# Swapping residues in a minibinder against a Knr4/Smi1-like protein

The target is a bacterial Knr4/Smi1-like domain-containing protein.

Target sequence: MLDKKFTEYLEEELGRILPDEKKKYEVMFKSLGFGDINQDFVEFWTNYSDEIYGKEGYLVDLSMDLEDFQSSQTQNLREWENLPVNYISFLHNELDDYLFYDKNTDEVYFVEAPNIKNFINKKQFDKKWGNFISFIKYFLDYNE

Starting binder sequence: MTKEEKKVALARAKAELKAFRAGVRARLLAHGGVGASPETRAELRAIASERRDYWREERREIKQ

Modelled complex:
């Protein structure tokens, strides 16, 4: 559950997803196998919109991207890079770097584009956050 | 600023950031994309990061 001080910040900085869209996306995340460990991730992505810019670049509109999963950024990486099925890809930046959310652990990884095979094969990464909340606070330069 | 003037300024700042990103992207591709040297990629990453920091500061000033 996102804390109140942080949600007040998000309300000021980001747009809100409309109630009808929120319900649709909640159903979508459940159908994609998101569970209790993903509660904060799902809460964030079902409530907030706008282009989300931060330290490593900007985040895709993930709920919309996953809605047509077969054309999603994540599915493309599963096909072309053999990305394991527990990861969700959600970064754009000028260098084609990656952010991966691990559905099984709530962890987030930053991987520079040239290192993608080392991540897939050896789980080598450039940055790691222990949970989505820590990541998103870092990404938005939310403090302290 | 009025509420409407802030909206226009924010839209312009975001448009300028998007144009800058396209320029960085074009420069990366000209140097080989993923295959560009580590030094070139680090330089472009730093340039992009500094530009996003500038945009965050600009946005904060507009919203005050």
């Amino acid at each position: 559950m996102l804390d109140k001080k942080f949600t007040e910040y998000l309300e000021e900085e980001l747009g809100r997803i409309l109630p009808d869209e929120k319900k649709k996306y909640e159903v979508m995340f459940k159908s994609l196998g998101f569970g209790d460990i993903n509660q904060d991730f799902v809460e964030f992505w079902t409530n907030y919109s706008d282009e989300i810019y931060g330290k490593e670049g900007y985040l895709v509109d993930l709920s919309m991207d996953l809605e047509d999963f077969q054309s999603s950024q994540t599915q493309n990486l599963r096909e072309w890079e053999n990305l394991p099925v527990n990861y969700i890809s959600f970064l754009h930046n000028e260098l084609d770097d990656y952010l991966f959310y691990d559905k099984n652990t709530d962890e987030v990884y930053f991987v520079e584009a040239p290192n993608i095979k080392n991540f897939i094969n050896k789980k080598q990464f450039d940055k790691k956050w222990g949970n989505f909340i820590s990541f998103i606070k870092y990404f938005l330069d939310y403090n302290e | 600023m009025t509420k409407e003037e802030k909206k226009v300024a924010l839209a312009r700042a975001k448009a300028e950031l998007k144009a800058f990103r396209a320029g960085v992207r074009a420069r990366l591709l000209a140097h080989g994309g993923v295959g560009a040297s580590p030094e070139t990629r680090a330089e472009l990453r730093a340039i992009a990061s500094e530009r996003r920091d500038y945009w965050r500061e600009e946005r904060r000033e507009i919203k005050q």

All structures and outcomes here come from computation, and none has been measured.

## 1. E43K

Problem: Is E43K predicted to weaken or strengthen association with the target?

Solution: It greatly weakens predicted association, so the starting binder remains the parent sequence. Glu43, in the binder's second helix, has no lasting target contact, yet the mutant cannot be placed reliably on the target. The contacts do not explain this loss.

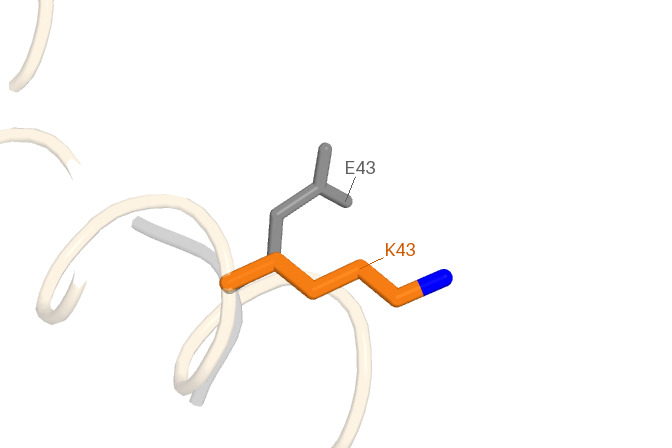
E43K on the parent's pose, with the old side chain gray, the new one orange and no target residue (otherwise blue) near enough to draw. Throughout, dashed lines are the polar contacts of just the one model drawn; the text counts only contacts that most of the models share.

## 2. L17K

Problem: Is the L17K mutant predicted to bind more strongly?

Solution: Yes, predicted binding is stronger, and this becomes the parent sequence. Leu17, in the binder's first helix, rests against target Tyr53. Lysine keeps that packing, hydrogen-bonds to Tyr53 and forms a salt bridge with target Glu51. Its long chain and charged tip probably suit a ring with an acid nearby, though contacts also shift elsewhere.

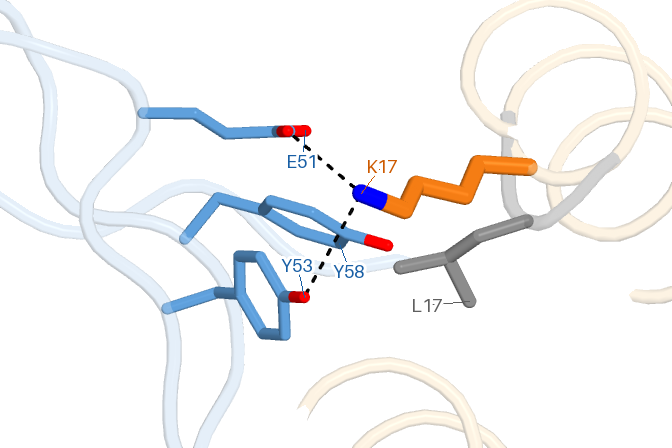
L17K with target Glu51, Tyr53 and Tyr58.

## 3. L28F/R41A/L44A

Problem: True or false: L28F/R41A/L44A would boost predicted affinity.

Solution: False; predicted affinity falls sharply, and no dependable complex emerges. In the parent sequence, Leu28, Arg41 and, marginally, Leu44 meet target Leu95, while Arg41 also reaches target Asp97 and Pro114. The alanines may uncover this patch, or phenylalanine may crowd it, but no single swap can be blamed.

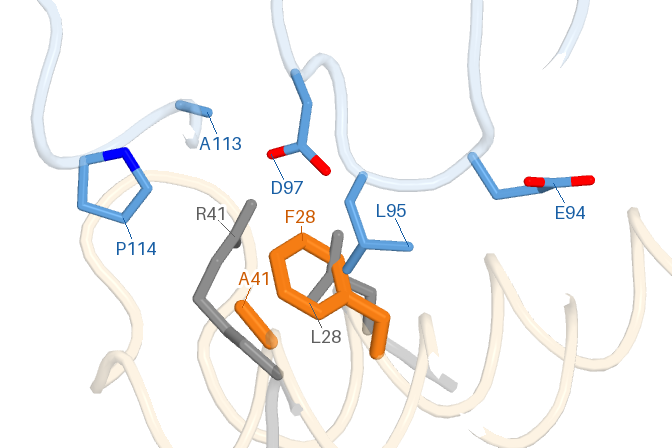
R41A and L28F on the parent's pose, near target Leu95, Asp97 and Pro114.

## 4. R21L/L28Y/R56F

Problem: Does R21L/L28Y/R56F weaken or strengthen the modelled association?

Solution: It strengthens the modelled association, and all three swaps enter the parent sequence. On the binder's first helix, Leu21 keeps arginine's packing against target Glu94. Tyr28 still covers target Leu95 and adds hydrogen bonds to its backbone and to target Asp96.

On the second helix, Phe56 trades arginine's hydrogen bonding with target Tyr53 for packing against target Gly54, Lys55, Leu140 and Asp141. Broader coverage by the two rings plausibly helps, although the swaps are not tested separately. Meanwhile, binder Lys17 loses its salt bridge to target Glu51, and Lys18 gains one.

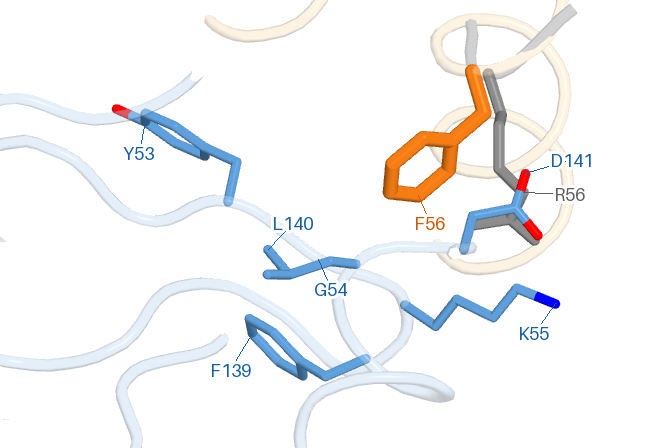
R56F, with the old binder overlaid on the new pose, near target Gly54, Lys55, Leu140 and Asp141.

## 5. K17L/R59K

Problem: Is K17L/R59K expected to bind more tightly?

Solution: Yes, tighter binding is predicted, and both swaps carry forward. Binder position 17 returns to leucine and still lies against target Tyr53; with its salt bridge already gone, the charge may be dispensable. On the second helix, Lys59 keeps arginine's pairing with target Glu13 but drops a hydrogen bond to target Tyr9. Binder Lys14 gains one to the backbone of target Glu51. These small changes do not clearly explain the gain.

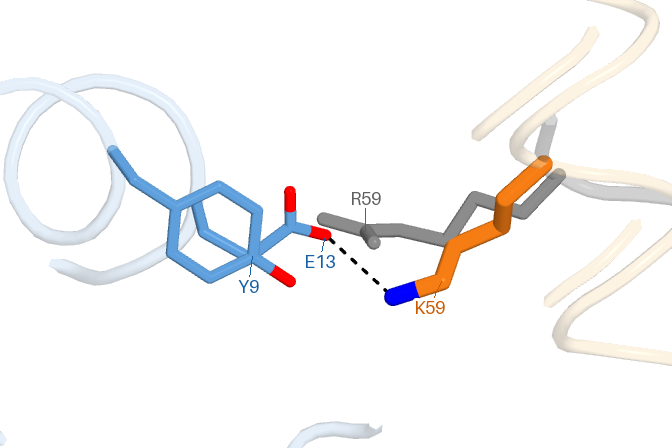
R59K with target Tyr9 and Glu13.

## 6. R52E

Problem: True or false: R52E would raise computed affinity.

Solution: False; computed affinity drops steeply, leaving no trustworthy binding arrangement. Arg52, on the binder's second helix, lies along the target's Lys55–Gly57 loop, hydrogen-bonds to its backbone and pairs with target Glu94. Glutamate would likely turn that attraction into repulsion.

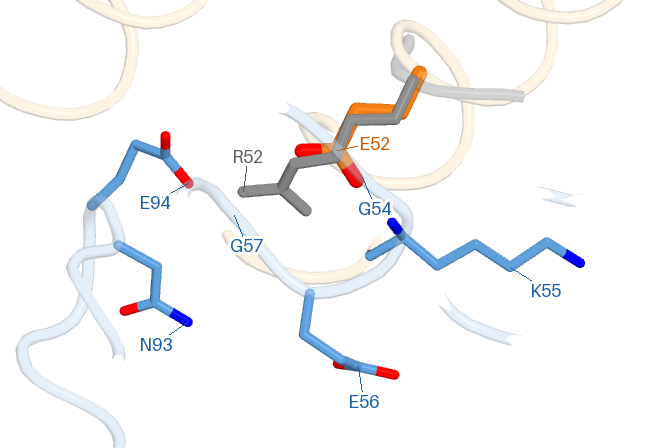
R52E on the parent's pose, near target Lys55, Glu56, Gly57 and Glu94.

## 7. R52Y/D53W

Problem: Does R52Y/D53W weaken or strengthen predicted binding?

Solution: It weakens predicted binding considerably. Binder Tyr52 touches target Gly54 and Gly57 but offers Glu94 a hydrogen bond in place of a salt bridge. Binder Asp53 only grazes target Lys55, and tryptophan there finds no stable partner. The lost positive charge is a likely cause, though D53W may contribute.

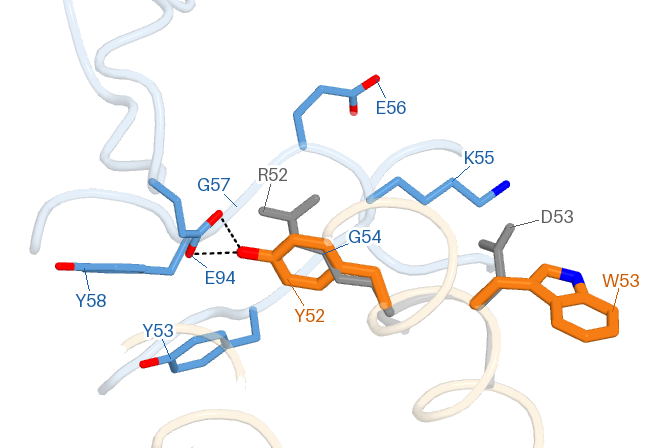
R52Y/D53W with target Gly54, Lys55, Gly57 and Glu94.

## 8. K18V/R52Q/F56R

Problem: Is K18V/R52Q/F56R predicted to bind more strongly?

Solution: No, predicted binding is much weaker. Binder Val18 and Gln52 lose the salt bridges to target Glu51 and Glu94, respectively, and make only glancing contacts. Of the target patch that phenylalanine covers, binder Arg56 retains just Asp141. Any of these losses could matter.

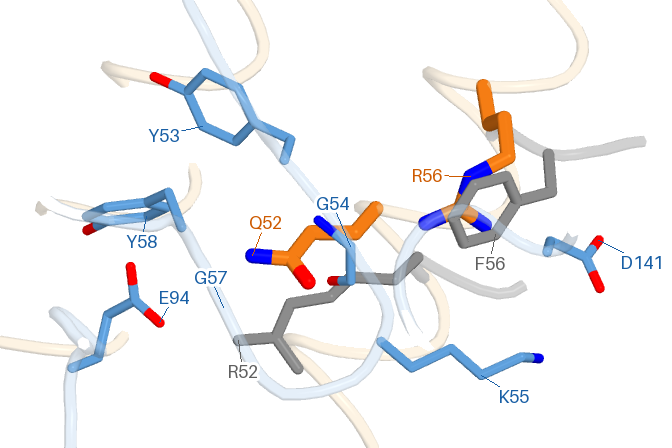
F56R and R52Q with target Gly54, Lys55, Glu94 and Asp141.

## 9. V24L/R25F/A48I

Problem: True or false: V24L/R25F/A48I would improve modelled affinity.

Solution: False; modelled affinity is far lower. On the binder's first helix, Leu24 loses valine's contact with target Glu94. Phe25 still meets Glu94, but its ring cannot reproduce arginine's hydrogen bond to that backbone or salt bridge to target Asp96. Binder Ile48 gains packing against target Leu95, yet this acidic loop seems to need polar partners too.

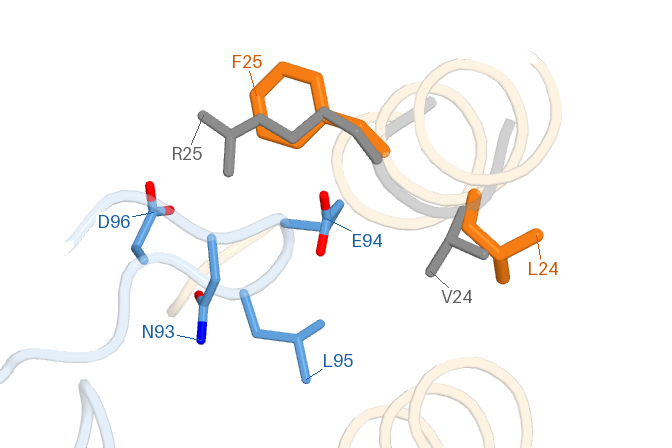
R25F and V24L with target Glu94, Leu95 and Asp96.

## 10. R52K

Problem: Does R52K weaken or strengthen the computed association?

Solution: It does neither; computed association is about level, and the parent sequence stays. Binder Lys52 keeps the salt bridge to target Glu94 and packing against target Lys55, while giving up arginine's other loop contacts. Alongside the glutamate, tyrosine and glutamine mutants, this suggests that positive charge matters most here.

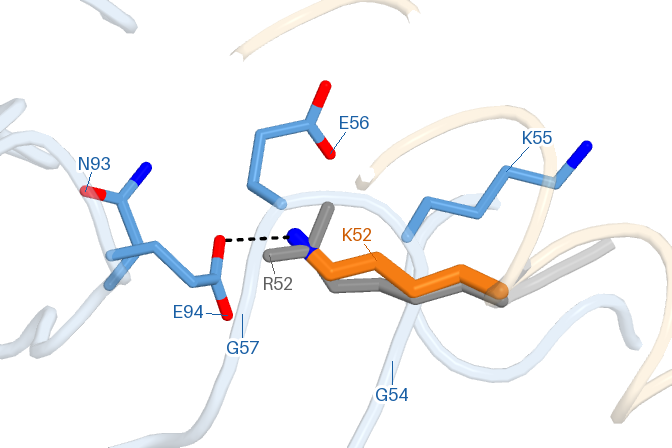
R52K with target Lys55, Glu56, Gly57 and Glu94.

## 11. R45V

Problem: Is the R45V mutant expected to bind more strongly?

Solution: No, it is expected to bind far more weakly. Arg45, on the binder's second helix, forms salt bridges with target Asp97 and Glu112 and leans on target Leu95. Short, neutral valine keeps only the Leu95 contact, so the missing charge pairs are the likely cost. Val34, in the binder's loop, also parts from target Ala113 and Pro114.

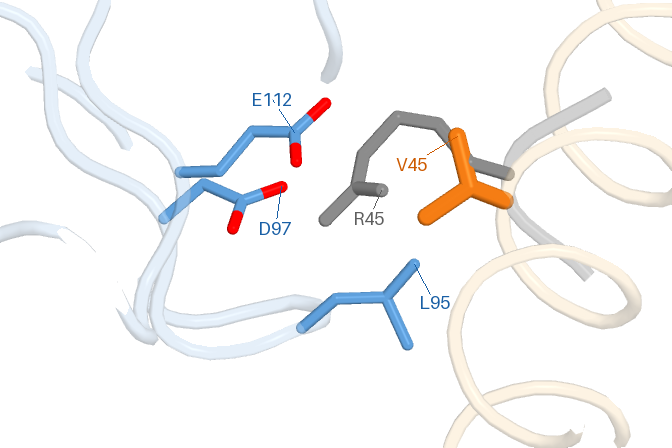
R45V with target Leu95, Asp97 and Glu112.

## 12. R25A/R45D

Problem: True or false: R25A/R45D would increase predicted affinity.

Solution: False; predicted affinity plunges, and the binder's placement becomes uncertain. The swaps remove the arginines that pair with target Asp96, Asp97 and Glu112. Alanine cannot replace a salt bridge, and aspartate probably repels this acidic surface.

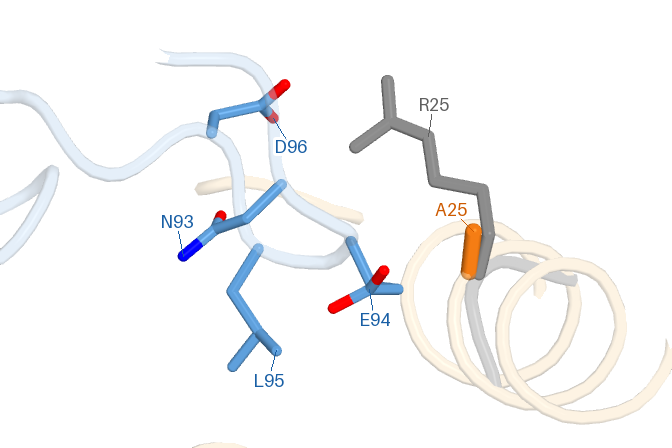
R25A on the parent's pose, near target Glu94, Leu95 and Asp96.

## 13. Y28L/W55Y

Problem: Does Y28L/W55Y weaken or strengthen modelled binding?

Solution: It weakens modelled binding. Binder Leu28 still touches target Leu95 but lacks tyrosine's hydrogen bonds to that loop. Binder Trp55 sits against target Tyr53, whereas the smaller tyrosine replacing it makes no consistent contact. Either loss may be responsible.

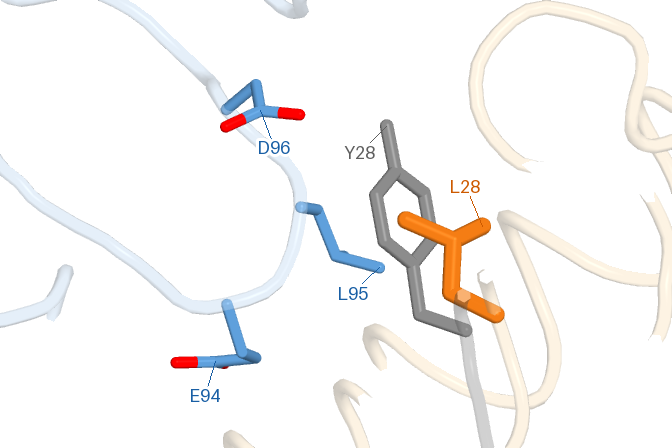
Y28L with target Glu94, Leu95 and Asp96.

## 14. R45N/F56W

Problem: Is R45N/F56W predicted to hold the target more tightly?

Solution: No, predicted binding is far weaker. Binder Trp56 covers the same target residues as phenylalanine, while Asn45 loses the salt bridges to target Asp97 and Glu112. The resemblance to R45V points to position 45, leaving tryptophan's own effect unknown.

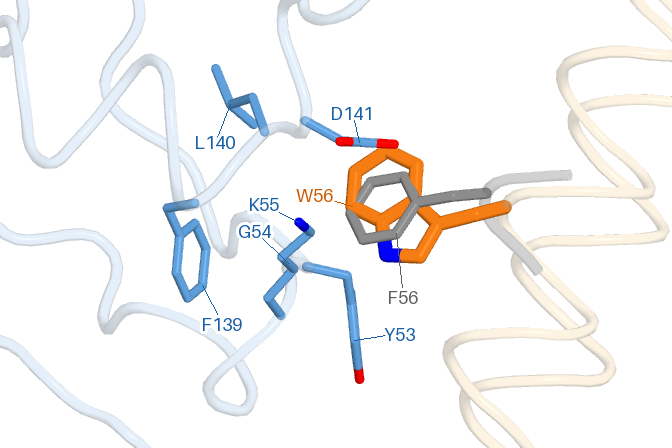
F56W with target Gly54, Lys55, Leu140 and Asp141.

## 15. L21F

Problem: True or false: L21F would boost computed affinity.

Solution: False; computed affinity goes down. In the parent sequence, Leu21 fits against target Tyr53 and Glu94, but phenylalanine only skims Glu94. The bigger, rigid ring apparently suits this space less well than a branched chain.

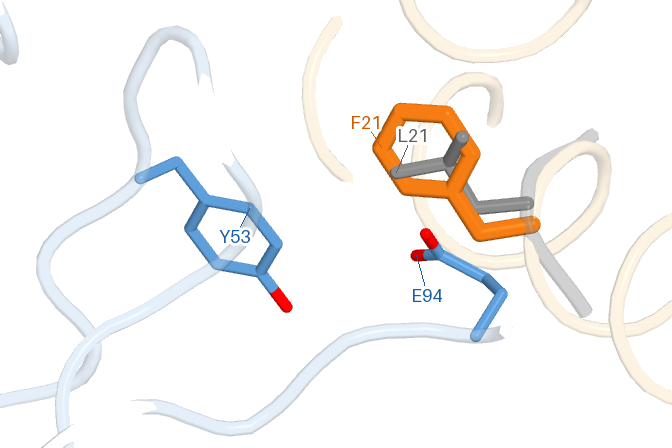
L21F with target Tyr53 and Glu94.

## 16. L21D/F56H

Problem: Does L21D/F56H weaken or strengthen the predicted association?

Solution: It weakens the predicted association. Binder Asp21 brings a negative charge close to target Glu94, and His56 keeps target Asp141 but loses Gly54, Lys55 and Leu140. Repulsion and reduced packing may both contribute.

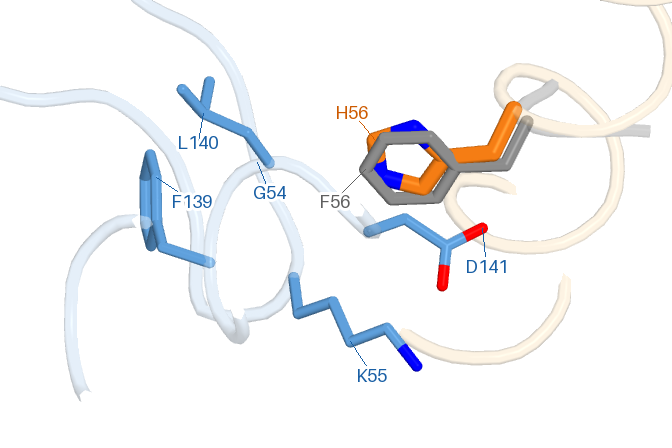
F56H with target Gly54, Lys55, Leu140 and Asp141.

## 17. Y28Q

Problem: Is the Y28Q mutant predicted to bind more strongly?

Solution: No, predicted binding is comparable, and the parent sequence is kept. Binder Gln28 loses tyrosine's hydrogen bonds but still meets target Leu95 and bonds to the backbone of target Glu94. Binder Arg41 also gains contacts with target Leu95 and Asp97, which may compensate.

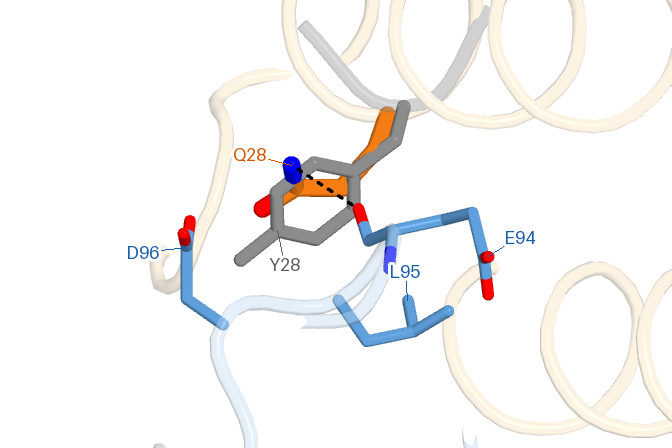
Y28Q with target Glu94, Leu95 and Asp96.

## What the target wants from a binder

The best design overall is mutant 5, which differs from the start by R21L/L28Y/R56F/R59K. Its interface is modelled with confidence, and it is predicted to bind far more strongly than the starting binder.

Final sequence: MTKEEKKVALARAKAELKAFLAGVRARYLAHGGVGASPETRAELRAIASERRDYWFEEKREIKQ

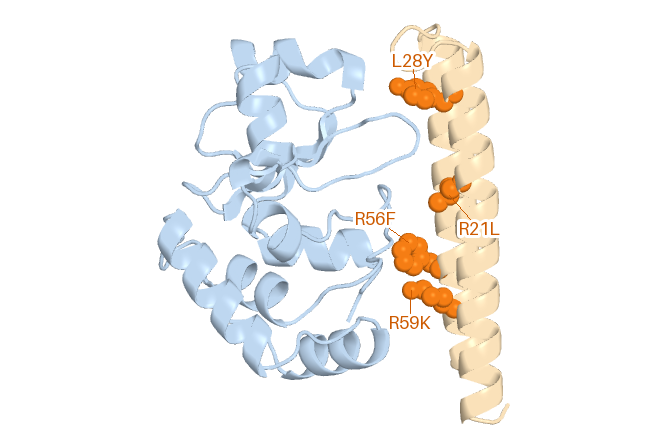
The final complex, with the target pale blue, the binder pale orange and side chains that differ from the start as orange spheres.

The predictions favor positive charges facing the target's acidic loops. The clearest cases are binder Arg45, against target Asp97 and Glu112, and arginine or lysine at binder position 52, against target Glu94. Binder Lys18 and Arg25 appear to serve target Glu51 and Asp96 similarly, though they are changed only in combination with other swaps.

Around these charges, the predictions favor close packing: leucine at binder position 21, and tyrosine or glutamine at 28 to touch target Leu95 while hydrogen-bonding to its loop. With less certainty, they favor binder Trp55 against target Tyr53, and binder Phe56 across target Gly54, Lys55, Leu140 and Asp141.

They argue against neutral or acidic replacements at binder positions 45 and 52, phenylalanine and probably aspartate at 21, and lysine in place of Glu43, even though that residue makes no lasting contact with the target.